# Designing a nanobody against a RelE/ParE family toxin

The target is a bacterial type II toxin-antitoxin system toxin of the RelE/ParE family.

Target sequence: MRPRHKYEVKIMPHATRSLKKLNRDRELLERIDREIQSLVENPRPQGCKKLRSSKHDNLYRLRVGDWRILYAIEDDKLIVLILEVVRRDSAYIDI

Starting nanobody, numbered sequentially along the chain: DVQLQASGGGSVQAGGSLRLSCVASQNISSSYSTGWYRQVPGSQRERVALIFGGAPLYAGSVEGRFTISRDNAKNSIYLQMNNLKPEDSAVYYCRASIGRVYWGQGTQVTVSS

In silico complex, binder last:
Amino acid sequence: MRPRHKYEVKIMPHATRSLKKLNRDRELLERIDREIQSLVENPRPQGCKKLRSSKHDNLYRLRVGDWRILYAIEDDKLIVLILEVVRRDSAYIDI
Amino acid sequence: DVQLQASGGGSVQAGGSLRLSCVASQNISSSYSTGWYRQVPGSQRERVALIFGGAPLYAGSVEGRFTISRDNAKNSIYLQMNNLKPEDSAVYYCRASIGRVYWGQGTQVTVSS
């Protein structure tokens, strides 16, 4: 069997702004790049956590060191939307 | 598989400019990360400029002097390098991440004082 599904990754505007702020942290950007690359083949990797949200049923987070990637999975379109990149200790991203 | 072909390198005096081009054999519009790395002999390959989710991210040593761009209609990635310095001398490689990492063959840039 050939690989079933590869997802297209889109970086949403808020995440783009966060990544720009992290530009000087070369190691972190390379780690984020690797983790996003893995989502292309498996949008629910080991270590991801589905988030509970009153508005959305498709939100996930993935840890990258002291940081988290917030993303949404649209399985019907084979799209992963990278919504935000924040430090792990941010209380807001736990929603 | 995607094949990337880099070109546009050459020799130039310090203060000069070069424009690198990288043509992909397939559509790269779905690549979330496309860009340029460089390597001098004896050192690790280092990031120069990366379009990551549509945002250009530059190494500090080239910011303000280099401009990365992508033309999806031509399946091409460009690096405009202005005000070149001898320390910019390296082999430049284009890179695209589409499920796996693809590298071009590299193009030599040599900047003399």

The structures and the effects on binding are all computational predictions, and none has been measured in an experiment.

## The loops around the target's Asp33

What happens when the nanobody takes Gly53 to Glu in CDR2 and Ser97 to Asp in CDR3? Gly53 only grazes the target's Ile11 and Thr16, and Ser97 its Asp33 and Gln37. The variant is expected to be a much weaker binder, and the starting design remains the current lead. No reliable binding pose emerges. An acid at position 97 might be repelled by the target's Asp33, though either substitution could be responsible.

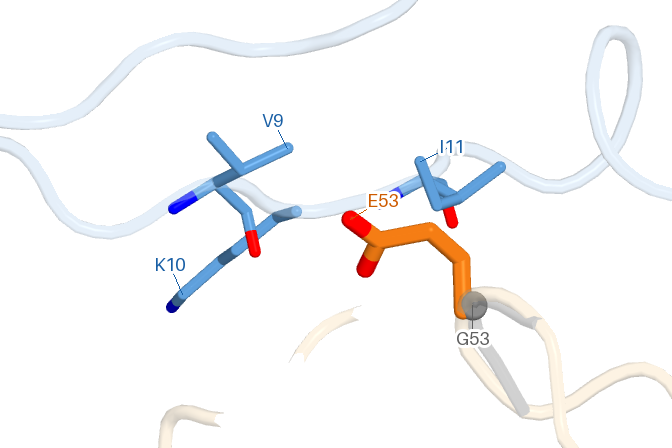
Gly53 to Glu, laid onto the earlier pose beside the target's Val9, Lys10 and Ile11, with the old residue in gray, the new side chain in orange and target residues in blue. The close-ups each come from a single predicted structure, whose polar contacts are dashed; the text counts only contacts that most of the models share.

How does the nanobody respond to Ser33 to Asn in CDR1 together with Ser97 to Arg? Both serines lightly touch the target's Asp33, and Ser97 also brushes its Gln37. The pair is predicted to boost binding greatly and is carried forward as the current lead. Asn33 hydrogen-bonds to the target's Asp33, while Arg97 forms a salt bridge with that aspartate and packs against both it and Gln37. The binder's Gly53 also gains a backbone hydrogen bond to the target's Thr16. Longer polar side chains probably reach the carboxylate better than serine does, but their separate contributions are unknown.

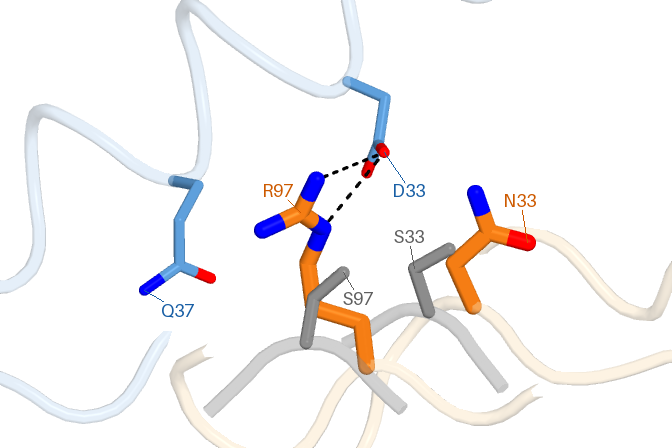
Ser97 to Arg and Ser33 to Asn, with the target's Asp33 and Gln37.

What follows from Phe52 to Tyr and Ala55 to Leu, both in CDR2? Phe52 rests against the target's Leu19, Leu29, Asp33 and Ile36, while Ala55 skims its Thr16 and Lys20. The modelled interface deteriorates sharply, and neither substitution is kept. The variant has no dependable pose. A hydroxyl in a largely hydrophobic patch or extra bulk at position 55 could be the cause, and this round cannot separate them.

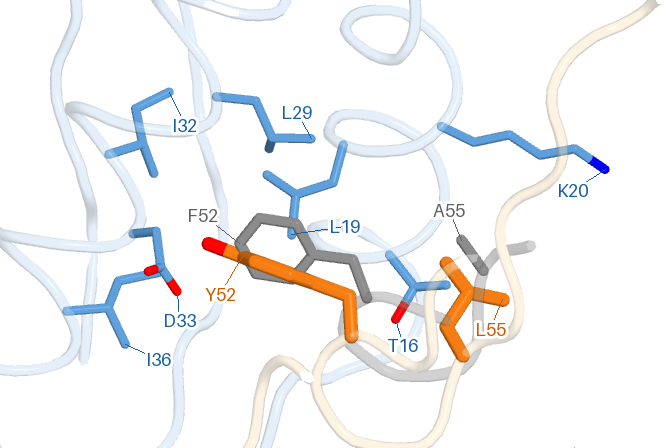
Phe52 to Tyr and Ala55 to Leu, among the target's Thr16, Leu19, Lys20, Leu29, Ile32, Asp33 and Ile36.

What does Tyr32 to Trp do in CDR1? The tyrosine packs against the target's Val9, Ile11, Asp33 and Ile36, and hydrogen-bonds to Asp33 and to the backbone of Asp33 and Gln37. This substitution is expected to reduce affinity substantially, so the current lead stands. The model finds no convincing placement for the nanobody, leaving no new contacts to explain the result.

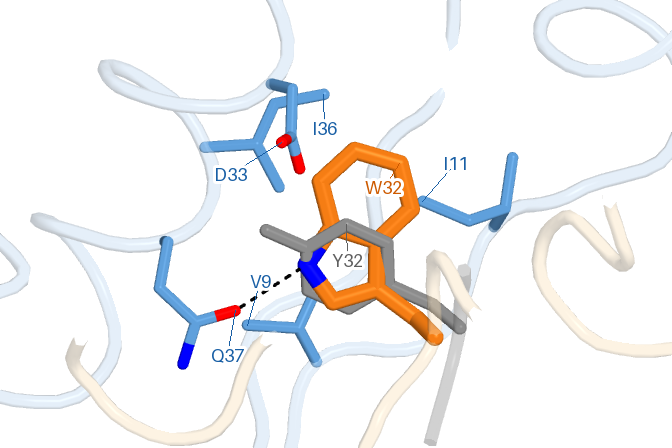
Tyr32 to Trp, with the target's Val9, Ile11, Asp33, Ile36 and Gln37.

## The margins of the site

What comes of pairing Ser30 to Lys in CDR1 with Ala55 to Ser? Ser30 lies against the target's Glu8, and Ala55 has only glancing contact with its Thr16 and Lys20. Predicted binding stays about level, and the pair is not adopted. Both new residues keep the same partners as the old ones. Lys30 forms no salt bridge with Glu8, a reminder that neighboring opposite charges do not necessarily pair.

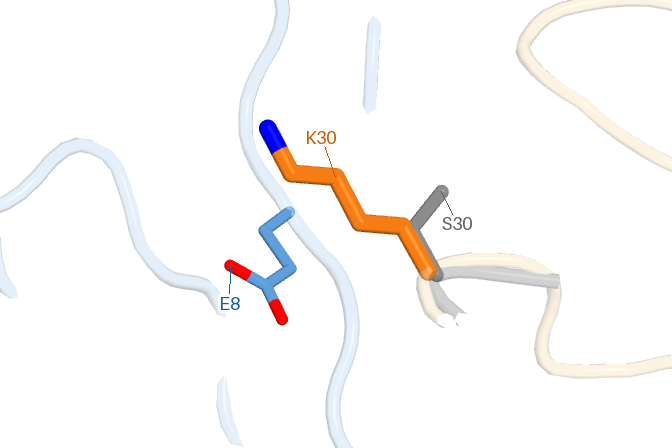
Ser30 to Lys, next to the target's Glu8.

How does Gly99 to Gln affect CDR3? The glycine's backbone hydrogen-bonds to the target's Gln37. The variant is expected to be neither a stronger nor a weaker binder, and the current lead is unchanged. Gln99 gives up that bond and instead leans on the target's Lys6, so the loss and gain may roughly cancel.

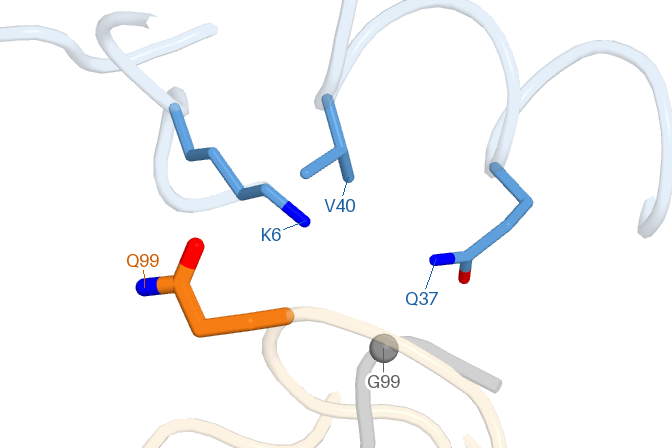
Gly99 to Gln, with the target's Lys6, Gln37 and Val40.

What is the effect of Thr34 to Val in CDR1? The threonine makes no lasting contact with the target. The swap is predicted to diminish binding severely and is dropped. Val34 makes no steady contact either, but its neighbors change. The binder's Tyr32 loses its packing against the target's Val9 and Ile11 and its bond to the Asp33 backbone. Meanwhile the binder's Ser31 packs on and hydrogen-bonds to Val9, and its Asn33 packs on Asp33. The cost seems indirect, arising from how this version of the loop sits.

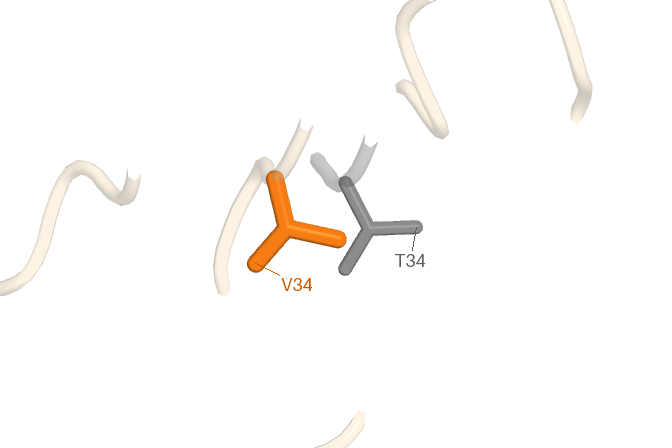
Thr34 to Val, with no target residue close enough to be drawn.

## Position 52 in CDR2 and position 101 in CDR3

How does Phe52 to Tyr fare by itself? The phenylalanine contacts the target's Leu19, Leu29, Asp33 and Ile36. Alone, the substitution is expected to reduce affinity drastically, and Phe52 stays. Again no trustworthy pose appears, so tyrosine is enough to account for the earlier result with Ala55 to Leu. Its hydroxyl probably lacks room or a hydrogen-bonding partner among the target's nonpolar side chains.

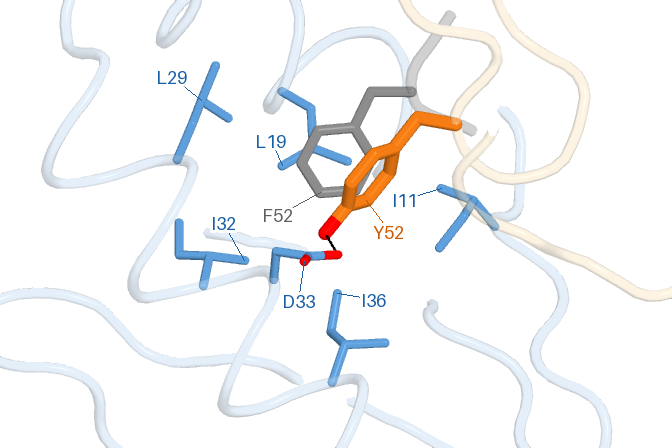
Phe52 to Tyr, among the target's Ile11, Leu19, Leu29, Ile32, Asp33 and Ile36.

What happens with Val101 to Leu? In the current lead, this valine has no persistent contact with the target. The modelled interface improves, and the variant becomes the current lead. Leu101 has no steady target contact either. The binder's Arg95 actually loses its salt bridge to the target's Asp33, and Arg97 stops packing against that residue, so the contacts do not explain the gain.

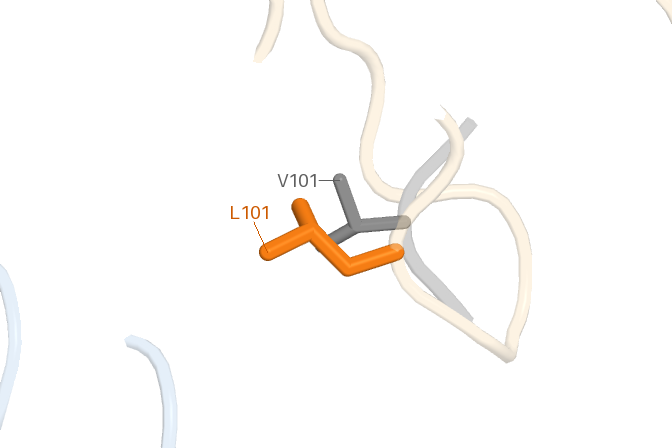
Val101 to Leu, with no target residue near enough to show.

And Phe52 to Leu? The ring now spans the target's Ile11, Leu19, Leu29, Asp33 and Ile36. With leucine, the nanobody is expected to be a far weaker binder, and the substitution is discarded. Leu52 touches only Asp33. The binder's Tyr32 loses its packing on the target's Val9 and its bond to the Gln37 backbone, and Gly53 loses its bond to the target's Thr16, although Arg95 regains its salt bridge. Taken with the tyrosine result, this suggests that the patch needs a side chain that is both broad and wholly nonpolar.

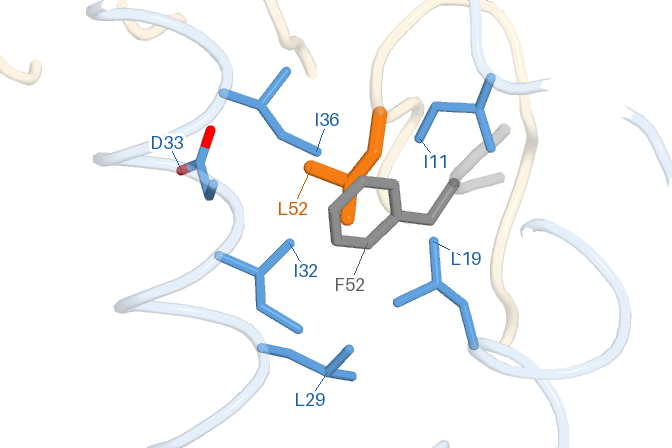
Phe52 to Leu, with the target's Ile11, Leu19, Leu29, Ile32, Asp33 and Ile36.

## The CDR1 loop and its surroundings

What does the model make of Tyr32 to Arg? The tyrosine lies on the target's Val9, Ile11, Asp33 and Ile36, with hydrogen bonds to Asp33 and Gln37. Arginine is predicted to diminish binding heavily and is not retained. No credible pose is found. Although the target's Asp33 is acidic, the rest of this surface is mostly hydrophobic, and a flexible charged chain probably covers it poorly.

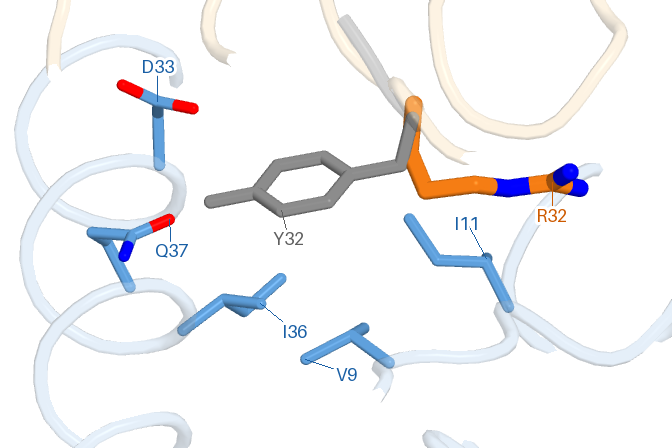
Tyr32 to Arg, laid onto the earlier pose with the target's Val9, Ile11, Asp33, Ile36 and Gln37.

How do Ser30 to Val and Tyr32 to Phe work together? Ser30 just brushes the target's Glu8, while Tyr32 both packs on the surface around its Val9 and Ile36 and hydrogen-bonds to its Asp33 and Gln37. The modelled interface deteriorates badly, leaving the current lead in place. The complex has no well-defined pose. Phenylalanine keeps the ring but cannot donate a side-chain hydrogen bond, which may matter, though Val30 could also be at fault.

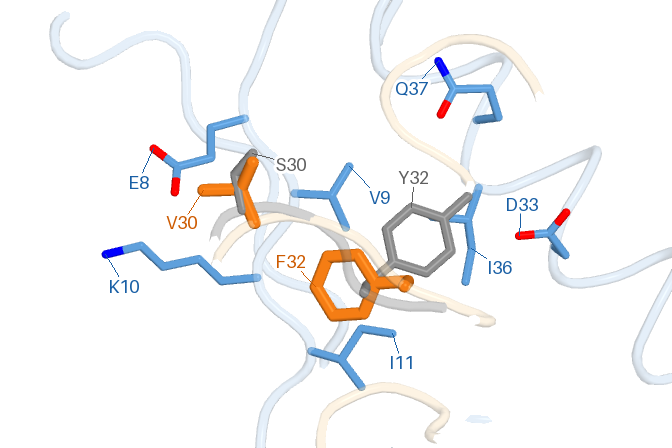
Tyr32 to Phe and Ser30 to Val, laid onto the earlier pose with the target's Glu8, Val9, Lys10, Ile11, Asp33, Ile36 and Gln37.

What about Ser30 to Asn combined with Tyr32 to Trp? The serine again only grazes the target's Glu8, and the tyrosine holds the same packing and hydrogen bonds. This pair is expected to enhance affinity, and both substitutions join the current lead. Asn30 still only grazes Glu8. Trp32 packs against the target's Val9, Ile11, Ile36, Gln37 and Val40 and keeps a hydrogen bond to its Asp33, though the backbone bonds are gone. A wider ring that still carries a donor plausibly suits this surface. Yet Trp32 fared poorly before Asn30 and Leu101 were present, and the contacts do not explain the reversal.

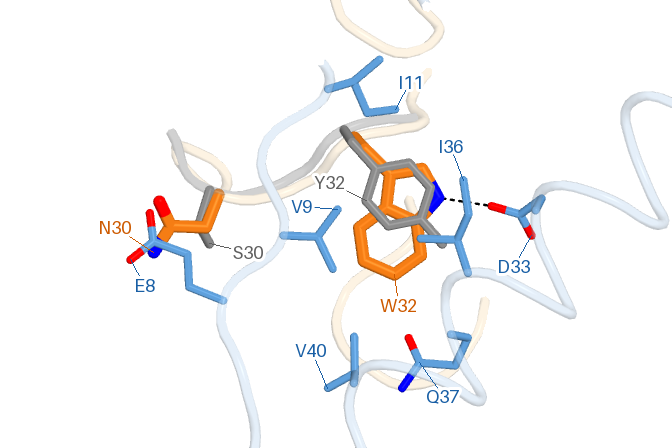
Tyr32 to Trp and Ser30 to Asn, with the target's Glu8, Val9, Ile11, Asp33, Ile36, Gln37 and Val40.

What results from Ser29 to Ala with Asn30 to Ser? The binder's Ser29 has no steady partner on the target, and its Asn30 lightly touches the target's Glu8. Expected affinity is essentially unchanged, so the current lead keeps both its residues. Ala29 makes no lasting contact, and Ser30 skims the target's Glu8 and Val9. Trp32 therefore does not seem to require Asn30, at least when Ala29 is present.

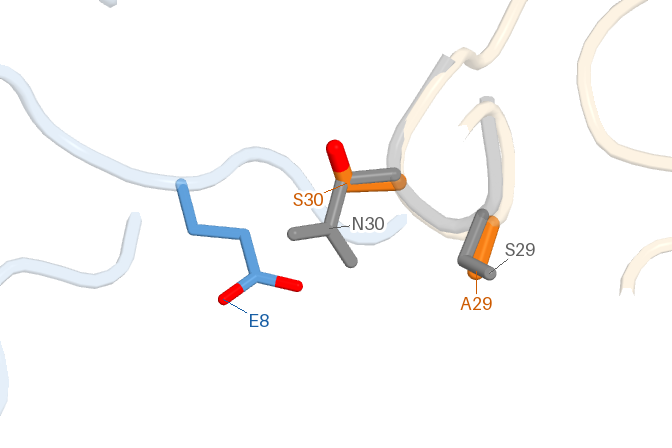
Asn30 to Ser and Ser29 to Ala, with the target's Glu8.

How does Thr34 to Val behave in this version of the loop? The threonine still has no steady contact with the target. This time the modelled interface neither improves nor deteriorates appreciably, and the substitution is left out. Val34 also lacks a target partner, while the binder's Phe52 picks up contact with the target's Ile32. The earlier penalty came with Tyr32 losing contacts, so the loop may be less sensitive with Trp32, though positions 30 and 101 have changed too.

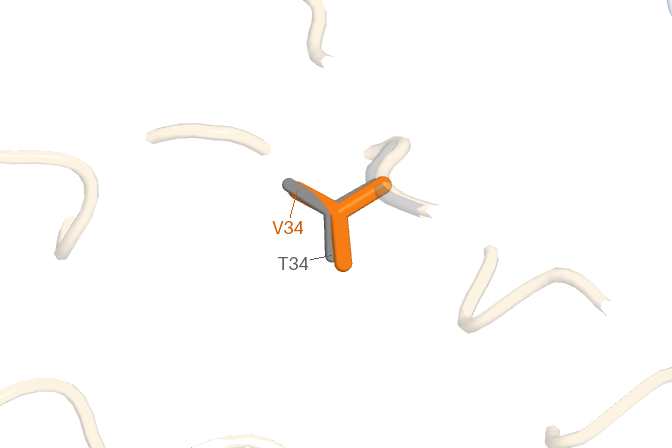
Thr34 to Val, without any target residue within drawing range.

What do Thr34 to Met and, in CDR3, Ile98 to Leu bring? Neither original residue touches the target consistently. Together they are predicted to diminish binding strongly, and both are set aside. No reliable pose remains. A change in loop shape is possible, but the contacts point to neither substitution.

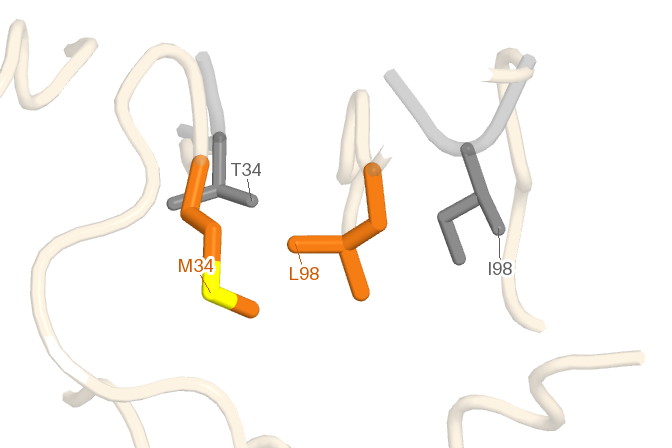
Ile98 to Leu and Thr34 to Met, with no target residue close enough to appear.

## What this target wants from a binder

The best design overall carries Ser30 to Asn, Tyr32 to Trp, Ser33 to Asn, Ser97 to Arg and Val101 to Leu. Its interface is modelled with confidence, and it is expected to be a much stronger binder than the starting nanobody.

Final sequence: DVQLQASGGGSVQAGGSLRLSCVASQNISNSWNTGWYRQVPGSQRERVALIFGGAPLYAGSVEGRFTISRDNAKNSIYLQMNNLKPEDSAVYYCRARIGRLYWGQGTQVTVSS

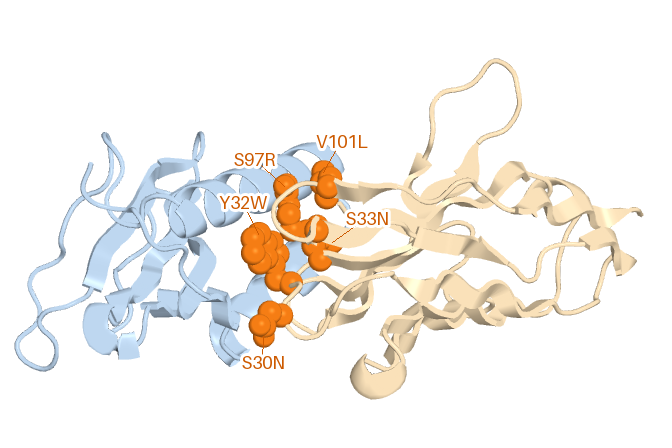
The whole final complex, with the target in pale blue, the binder in pale orange and the side chains that differ from the start as orange spheres.

The predictions favor two aromatic anchors. At binder position 52, phenylalanine covers the target's Ile11, Leu19, Leu29 and Ile36. At position 32, they favor a ring with a hydrogen-bond donor, either tyrosine or, in the later background, tryptophan, which packs from the target's Val9 to Val40 and bonds to its Asp33. That aspartate also takes a neutral donor and a positive charge, supplied together by the binder's Asn33 and Arg97.

Around this core, the binder's Tyr37 and Arg95 engage the target's Glu30, its Arg47, Leu57 and Tyr58 meet the target's Asn23, and its Gly53 and Gly99 make backbone bonds to the target's Thr16 and Gln37. Leucine is favored at position 101 for reasons the contacts leave open, while position 30 accepts several polar residues.

The models argue against tyrosine or leucine at position 52 and arginine at position 32. They also disfavor Glu53 with Asp97, Val30 with Phe32, and Met34 with Leu98, each judged only as a pair. Substitutions at positions 32 and 34 are best reassessed whenever the rest of the nanobody changes, since their predicted effects depend on that background.